User: An arginine juts from a loop at this site on a YbaK/aminoacyl-tRNA synthetase-associated domain-containing protein from Actinomadura. How does my nanobody meet it?

Target: MKDALTIHRALLERETLHEIVRLPAAIAHADELPRSLGLPAGRCLVTRVYACNDVHRGSRFLVGVIVPAGVRPPAERVRLAVGARLIRPARPDLVNTVTEYAAGLVCPLLLPESMPLLIDEETVGELPVDDVVYTATGEASTALGIRALDLFALSGAKPVDLRNGRMTGDHDPGAGPGPREIGQIAKPRAREQAAGKAAGQAAGSATSGRARLTLPR

Starting nanobody: QVQLVESGGGSVQPGGSLRLSCVVSGYTFSALDKGWFRQVPGKGLEWVSGIDGDDDSTYYADSVKGRFTISQDNAKNTVYLQMNSLKPEDTAMYYCAADLWGFISGYPYEYWGKGTQVTVSS

The predicted pose of the binder on its target:
């Protein structure tokens, strides 16, 4: 399983300024980081993981979505952004197996090259260029502190309009101003009969132009 | 390694019944969704039924709904397909499959058995 030491070594090789922060109490999910660190939710980033089924190839893949802590992107927007026929929150065992991070504690660095990684455009626009953001390390007792620009560049995340903050309409009489409480990942309602045979997963490619920090070969 | 072993196939007359079993090993049984697929010679795979590993929710193709029942026994690591009111059209190779991805009627599944033959004829 990937942990703070794995991330630390990778960032040292890239000569990237960062810190591994010991948390005052163990967390079960990265949504707990704002409370644990005494920081605004916008300074704490969560990588949510979805399982997808590709319409055109019948293949399955995980997708990561970087959002502020407490924010949940609409699954339909994520589905459309990656062109999937079906989407659901990924089951913990699948996340553990594919990402090698503990589910709920996924770091957006060192993800498989075949795994698309998205970031909400509004979140990108709000990232402080000189400021440190915090995210999970795969372990309950630590967090990664890194400059927001370095995280975005090294992750190779693709900006997408997810509108994950649009819980409030024009007439919302008192909607929550930001991230929701730490929620359980629920099964999606997408249950469909499929008849296709599938060939090939859309594997990560070196030609994608991403600056993603990936596992060594 | 995940292994699936089907049994219970055979020959029956139309209107008869069979119960297929599939023993799953090499992974936590309740973490897997299980499904049954079938293949008629000269045709592609057809999804027949699926069961959610966590909450036991069951799903059926329209062609078998009301006649087939999927169930699972976590203590025995076994998924079953009870097939009643069998028709000649149900003649096929039946495959047990298991998956982590949670798309119960979705194809492909990750792990497959070798299949068991069901033949419905006079």

Model: No binder here has been made or tested; all structures and outcomes are computed. Numbering runs sequentially along each chain, without an antibody scheme.

That arginine, target Arg91, forms salt bridges with binder Asp33 in CDR1 and Asp52 in CDR2. In CDR3, Asp99 pairs with target Arg60, while Trp101 and Phe103 lie against the target's strands. This design is the first baseline.

User: Explain what D54E/G106E does to binding.

Model: It enhances predicted binding and becomes the baseline. In CDR2, Asp54 has no stable partner, whereas Glu54 pairs with target Arg91. In CDR3, Gly106 only grazes target Asn53, whereas Glu106 reaches target Arg85 and Leu86. Acids plausibly suit these arginines, though the pose shifts and neither substitution is isolated.

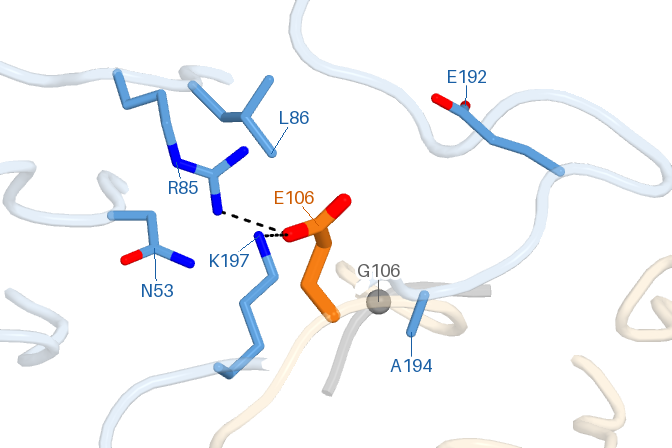
G106E, with the old residue gray, the new orange, and target residues including Asn53, Arg85 and Leu86 blue. These views use one predicted model apiece and draw its polar contacts as dashes; the text counts only contacts that most of the models share.

User: Identify the impact of D33S/Y111F on binding strength.

Model: Predicted strength decreases, so the baseline stays. Binder position 33 trades its salt bridge to target Arg91 for a hydrogen bond, while CDR3 position 111 has no lasting contact either way. The lost charge is the likelier cause, despite contacts gained elsewhere as the pose shifts.

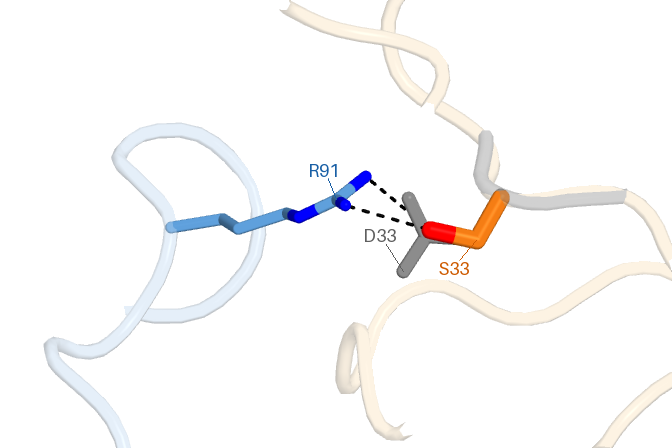
D33S beside target Arg91.

User: How's binding affected by S105T?

Model: Positively, in the model, so Thr105 is kept. The pose shifts, but neither serine nor threonine holds a steady contact at this CDR3 position, leaving the gain unexplained.

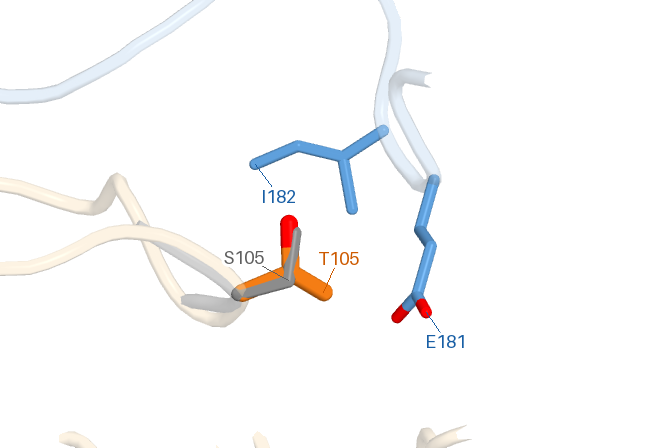
S105T with target Glu181 and Ile182.

User: Might F103Q/T105Q/P108L bind more poorly?

Model: Yes, far poorer binding is expected, with no reliable pose, and the baseline stands. There, binder Phe103 nestles among target Ala51, Cys52, Asn53, Leu86 and Arg88, and binder Pro108 rests on target Gly58 and Arg60. Polar glutamine may replace the ring badly, but this round cannot separate the substitutions.

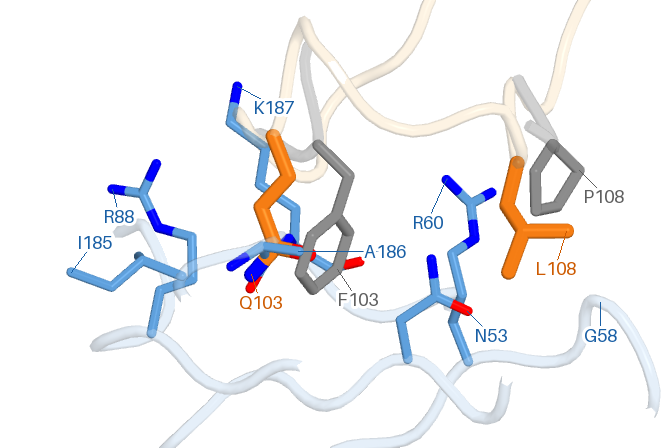
F103Q/P108L with target residues including Asn53, Gly58, Arg60 and Arg88.

User: Explain what Y27G/D52E/I104M does to binding.

Model: It greatly impairs modelled binding and is dropped. The nanobody docks differently: Asp52's salt bridge to target Arg91 gives way to Glu52 brushing target Lys187. Binder positions 27 and 104 lose faint contacts with target Asp93 and Arg91, respectively. Acid length may matter at 52, though the other substitutions could contribute.

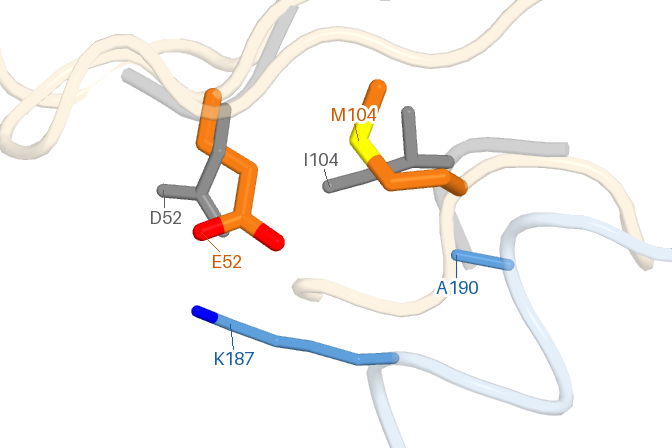
D52E/I104M with target Lys187 and Ala190.

User: What is the impact of Y107L on binding strength?

Model: Computed strength is about the same, so Tyr107 stays. Either side chain at this CDR3 position merely skims target Asn53, suggesting little depends on the ring.

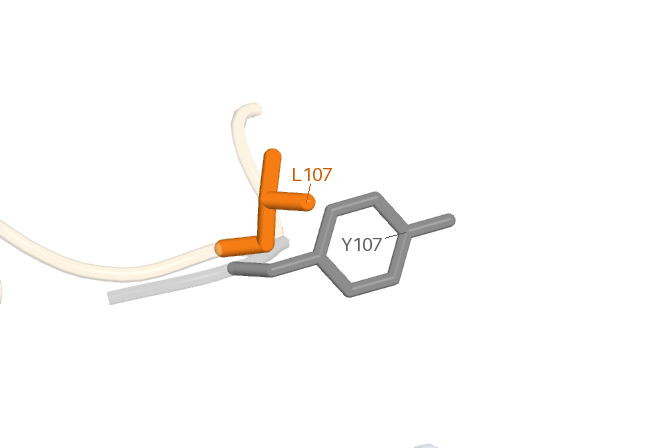
Y107L, with no target residue near enough to draw.

User: How's binding affected by D33N/D99R/T105I?

Model: Very negatively, by prediction; no credible pose emerges, and the baseline holds. Binder Thr105 has no steady contact to lose, but Asp33 and Asp99 pair with target Arg91 and Arg60. Neutralizing one acid and reversing the other's charge probably removes attraction and adds repulsion.

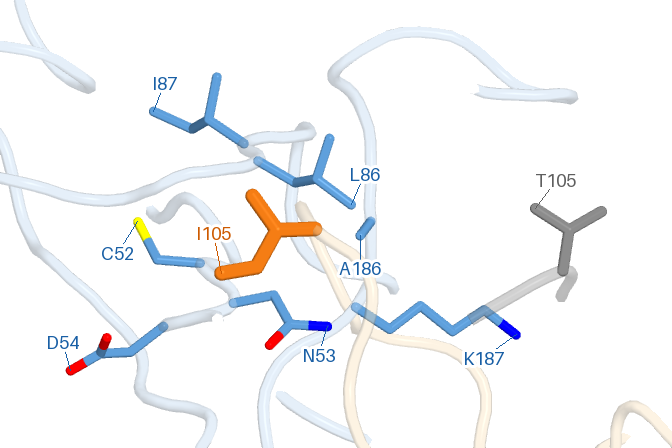
T105I with target residues including Cys52, Asn53 and Leu86.

User: Might Y27N/W101D/G102W be expected to bind more poorly?

Model: Yes, much poorer binding is expected, without a dependable pose, so it is discarded. Binder Trp101 covers target Arg60, Phe61, Leu62 and Leu94, a largely hydrophobic patch that aspartate should suit badly. Binder Gly102 lies by target Arg88 and Arg91, where tryptophan may not fit, while binder Tyr27 only grazes target Asp93.

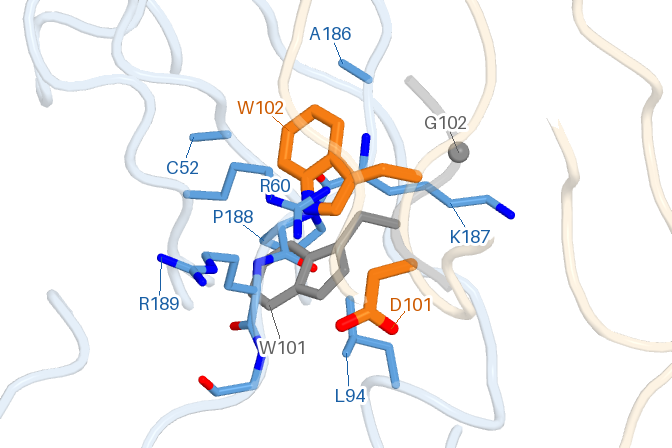
W101D/G102W with target residues including Cys52, Arg60 and Leu94.

User: Explain what Y27L/L100M/T105V does to binding.

Model: It sharply impairs predicted binding and is not kept. Binder Leu27 loses tyrosine's light touch on target Asp93. Binder Met100 packs more fully than leucine against target Leu94, and binder Val105 finds target Pro188. These contacts belong to a different pose, apparently a less favorable one.

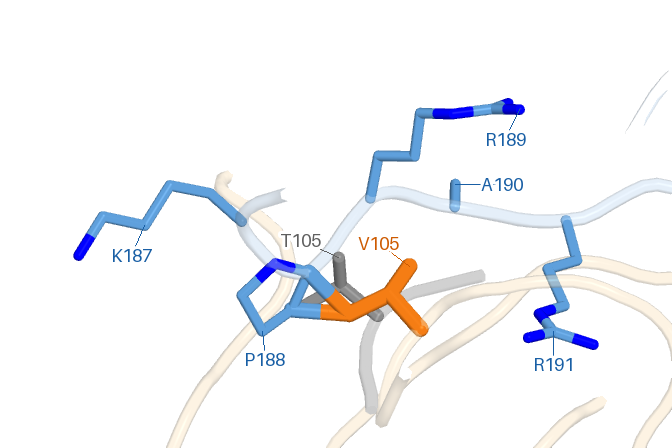
T105V with target residues including Lys187, Pro188 and Arg189.

User: Identify the impact of A31S/L100P/P108S.

Model: Predicted binding strength increases, giving a new baseline. In CDR1, Ala31 hardly reaches target Asp93; binder Ser31 hydrogen-bonds to it and, through its backbone, to target Arg91. Binder Pro100 settles onto target Leu94. Binder Ser108 gives up proline's packing but keeps the backbone hydrogen bond to target Arg60.

As the pose shifts, binder Tyr27 and Thr28 also engage target Asp93, and binder Glu54 pairs with target Arg88. Closer CDR1 contact may explain the gain, though no single substitution can claim it.

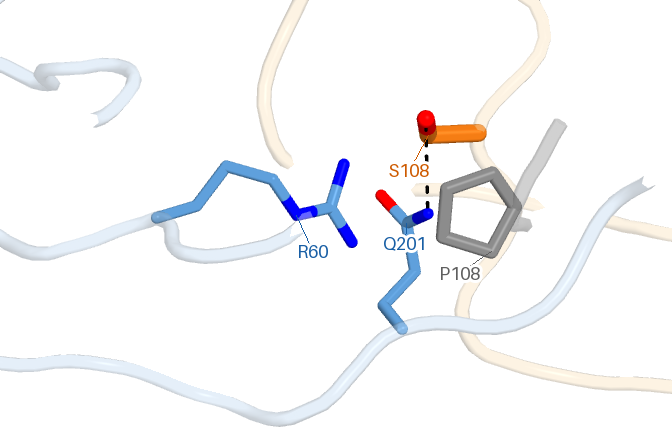
P108S with target Arg60 and Gln201.

User: How's binding affected by T28R/E54D/T105W?

Model: Positively, as modelled, and all three carry forward. Binder Arg28 replaces threonine's hydrogen bond to target Asp93 with a salt bridge, a plausible source of the gain. The restored binder Asp54 still pairs with target Arg88 and Arg91, while binder Trp105 just brushes target Ile182. Binder Asp99 adds a backbone hydrogen bond to target Arg91.

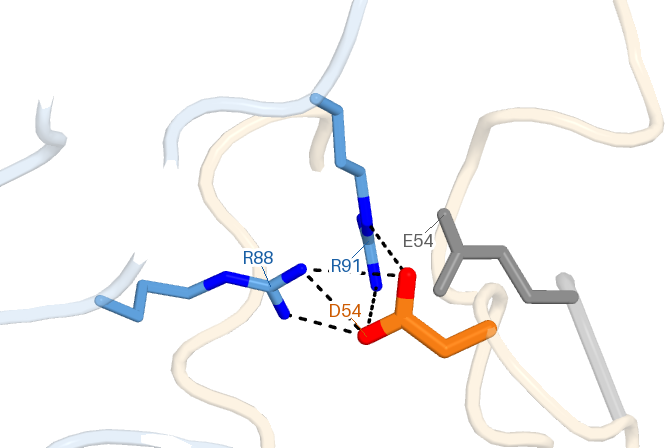
E54D with target Arg88 and Arg91.

User: Might G102D bind more poorly?

Model: Yes, far poorer binding is expected, with no trustworthy pose, so Gly102 stays. Its backbone hydrogen-bonds to target Arg88. Even near arginines an acid can be costly: this CDR3 position probably needs glycine's small size or backbone freedom.

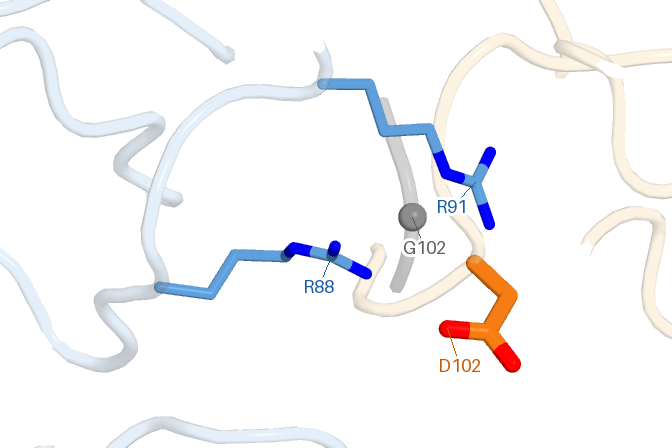
G102D with target Arg88 and Arg91.

User: Explain what F103V does to binding.

Model: It severely impairs computed binding, so Phe103 remains. Valine touches much the same patch but misses target Arg60. Despite some new contacts, the shifted pose separates binder Tyr27 from target Asp93 and Leu94, and breaks binder Asp52's salt bridge to target Arg91. The larger ring may seat the whole nanobody.

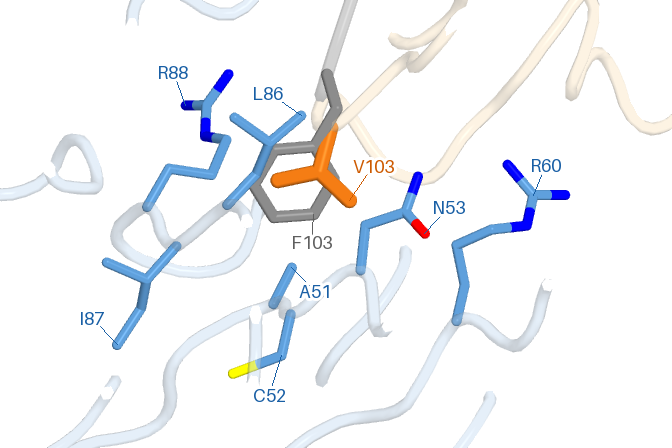
F103V with target residues including Ala51, Asn53, Arg60 and Leu86.

User: Identify the impact of P100L/W105S/E106P.

Model: Predicted binding strength falls steeply, and the baseline stands. Binder Leu100 still meets target Leu94, and binder position 105 swaps one glancing contact for another. Binder Pro106 rests on target Ile185, losing glutamate's salt bridge to target Arg85, and some CDR1 contacts disappear. Lost charge and a reshaped CDR3 could both contribute.

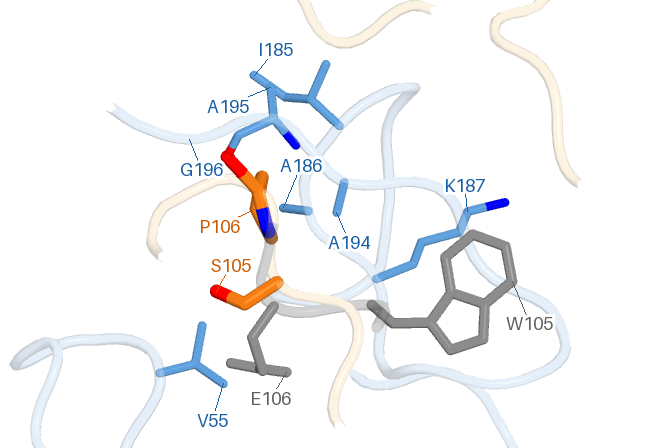
W105S/E106P with target residues including Val55 and Ile185.

User: How's binding affected by Y107L on this baseline?

Model: It isn't, really, according to the prediction, so Tyr107 stays. Tyrosine lies against target Arg189 and leucine against target Gln193, seemingly an even trade.

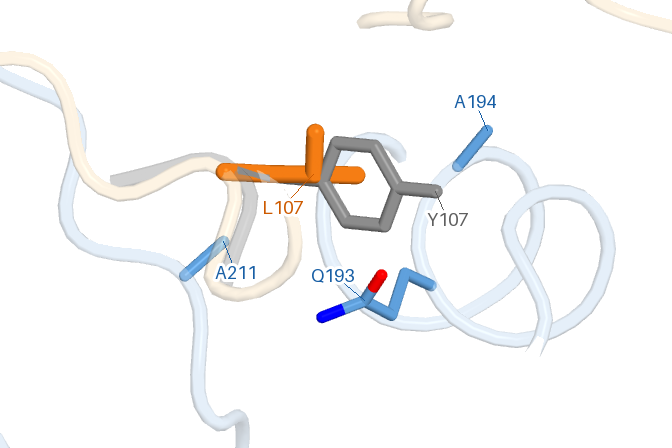
Y107L with target Gln193, Ala194 and Ala211.

User: Might L32R/D33G bind more poorly?

Model: Yes, much weaker binding is expected, with no convincing pose, so it is set aside. Binder Leu32 only grazes target Arg91, while binder Asp33 forms a salt bridge with it. Removing that acid and adding a neighboring positive charge probably repels the target arginine.

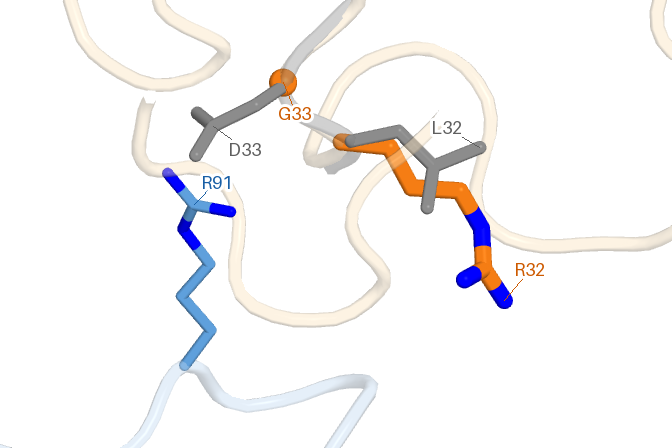
L32R/D33G with target Arg91.

User: Which design is best overall, and what does this target want?

Model: The baseline from round eleven, predicted to bind far better than the start, with a confidently modelled interface. It carries T28R/A31S/L100P/S105W/G106E/P108S.

Final nanobody: QVQLVESGGGSVQPGGSLRLSCVVSGYRFSSLDKGWFRQVPGKGLEWVSGIDGDDDSTYYADSVKGRFTISQDNAKNTVYLQMNSLKPEDTAMYYCAADPWGFIWEYSYEYWGKGTQVTVSS

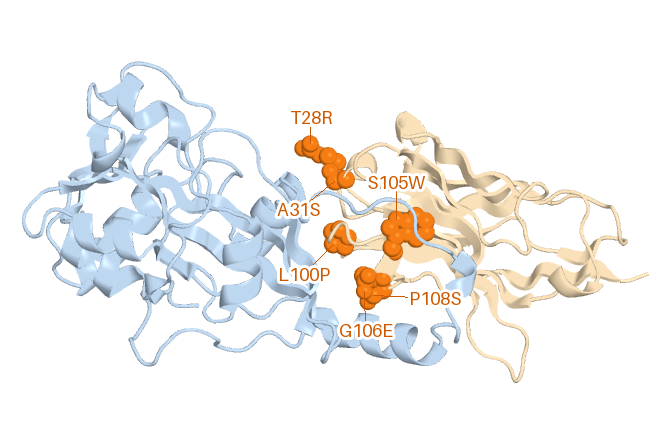
The final complex, with the target pale blue, the binder pale orange and side chains that differ from the start as orange spheres.

The predictions favor binder acids facing target arginines: Asp33, Asp52 and Asp54 around Arg91, Asp99 and Glu110 at Arg60, and Glu106 at Arg85. They favor large aromatics at binder positions 101 and 103 against the strands, with glycine between them and Pro100 on target Leu94. Target Asp93 suits hydrogen-bond donors and positive charge, supplied by binder Tyr27, Arg28 and Ser31. Binder position 107 accepts tyrosine or leucine.

Single substitutions argue most clearly against shrinking binder Phe103 or putting aspartate in place of Gly102. Combined substitutions also suggest avoiding loss of binder Trp101 or the arginine-facing acids, especially Asp33.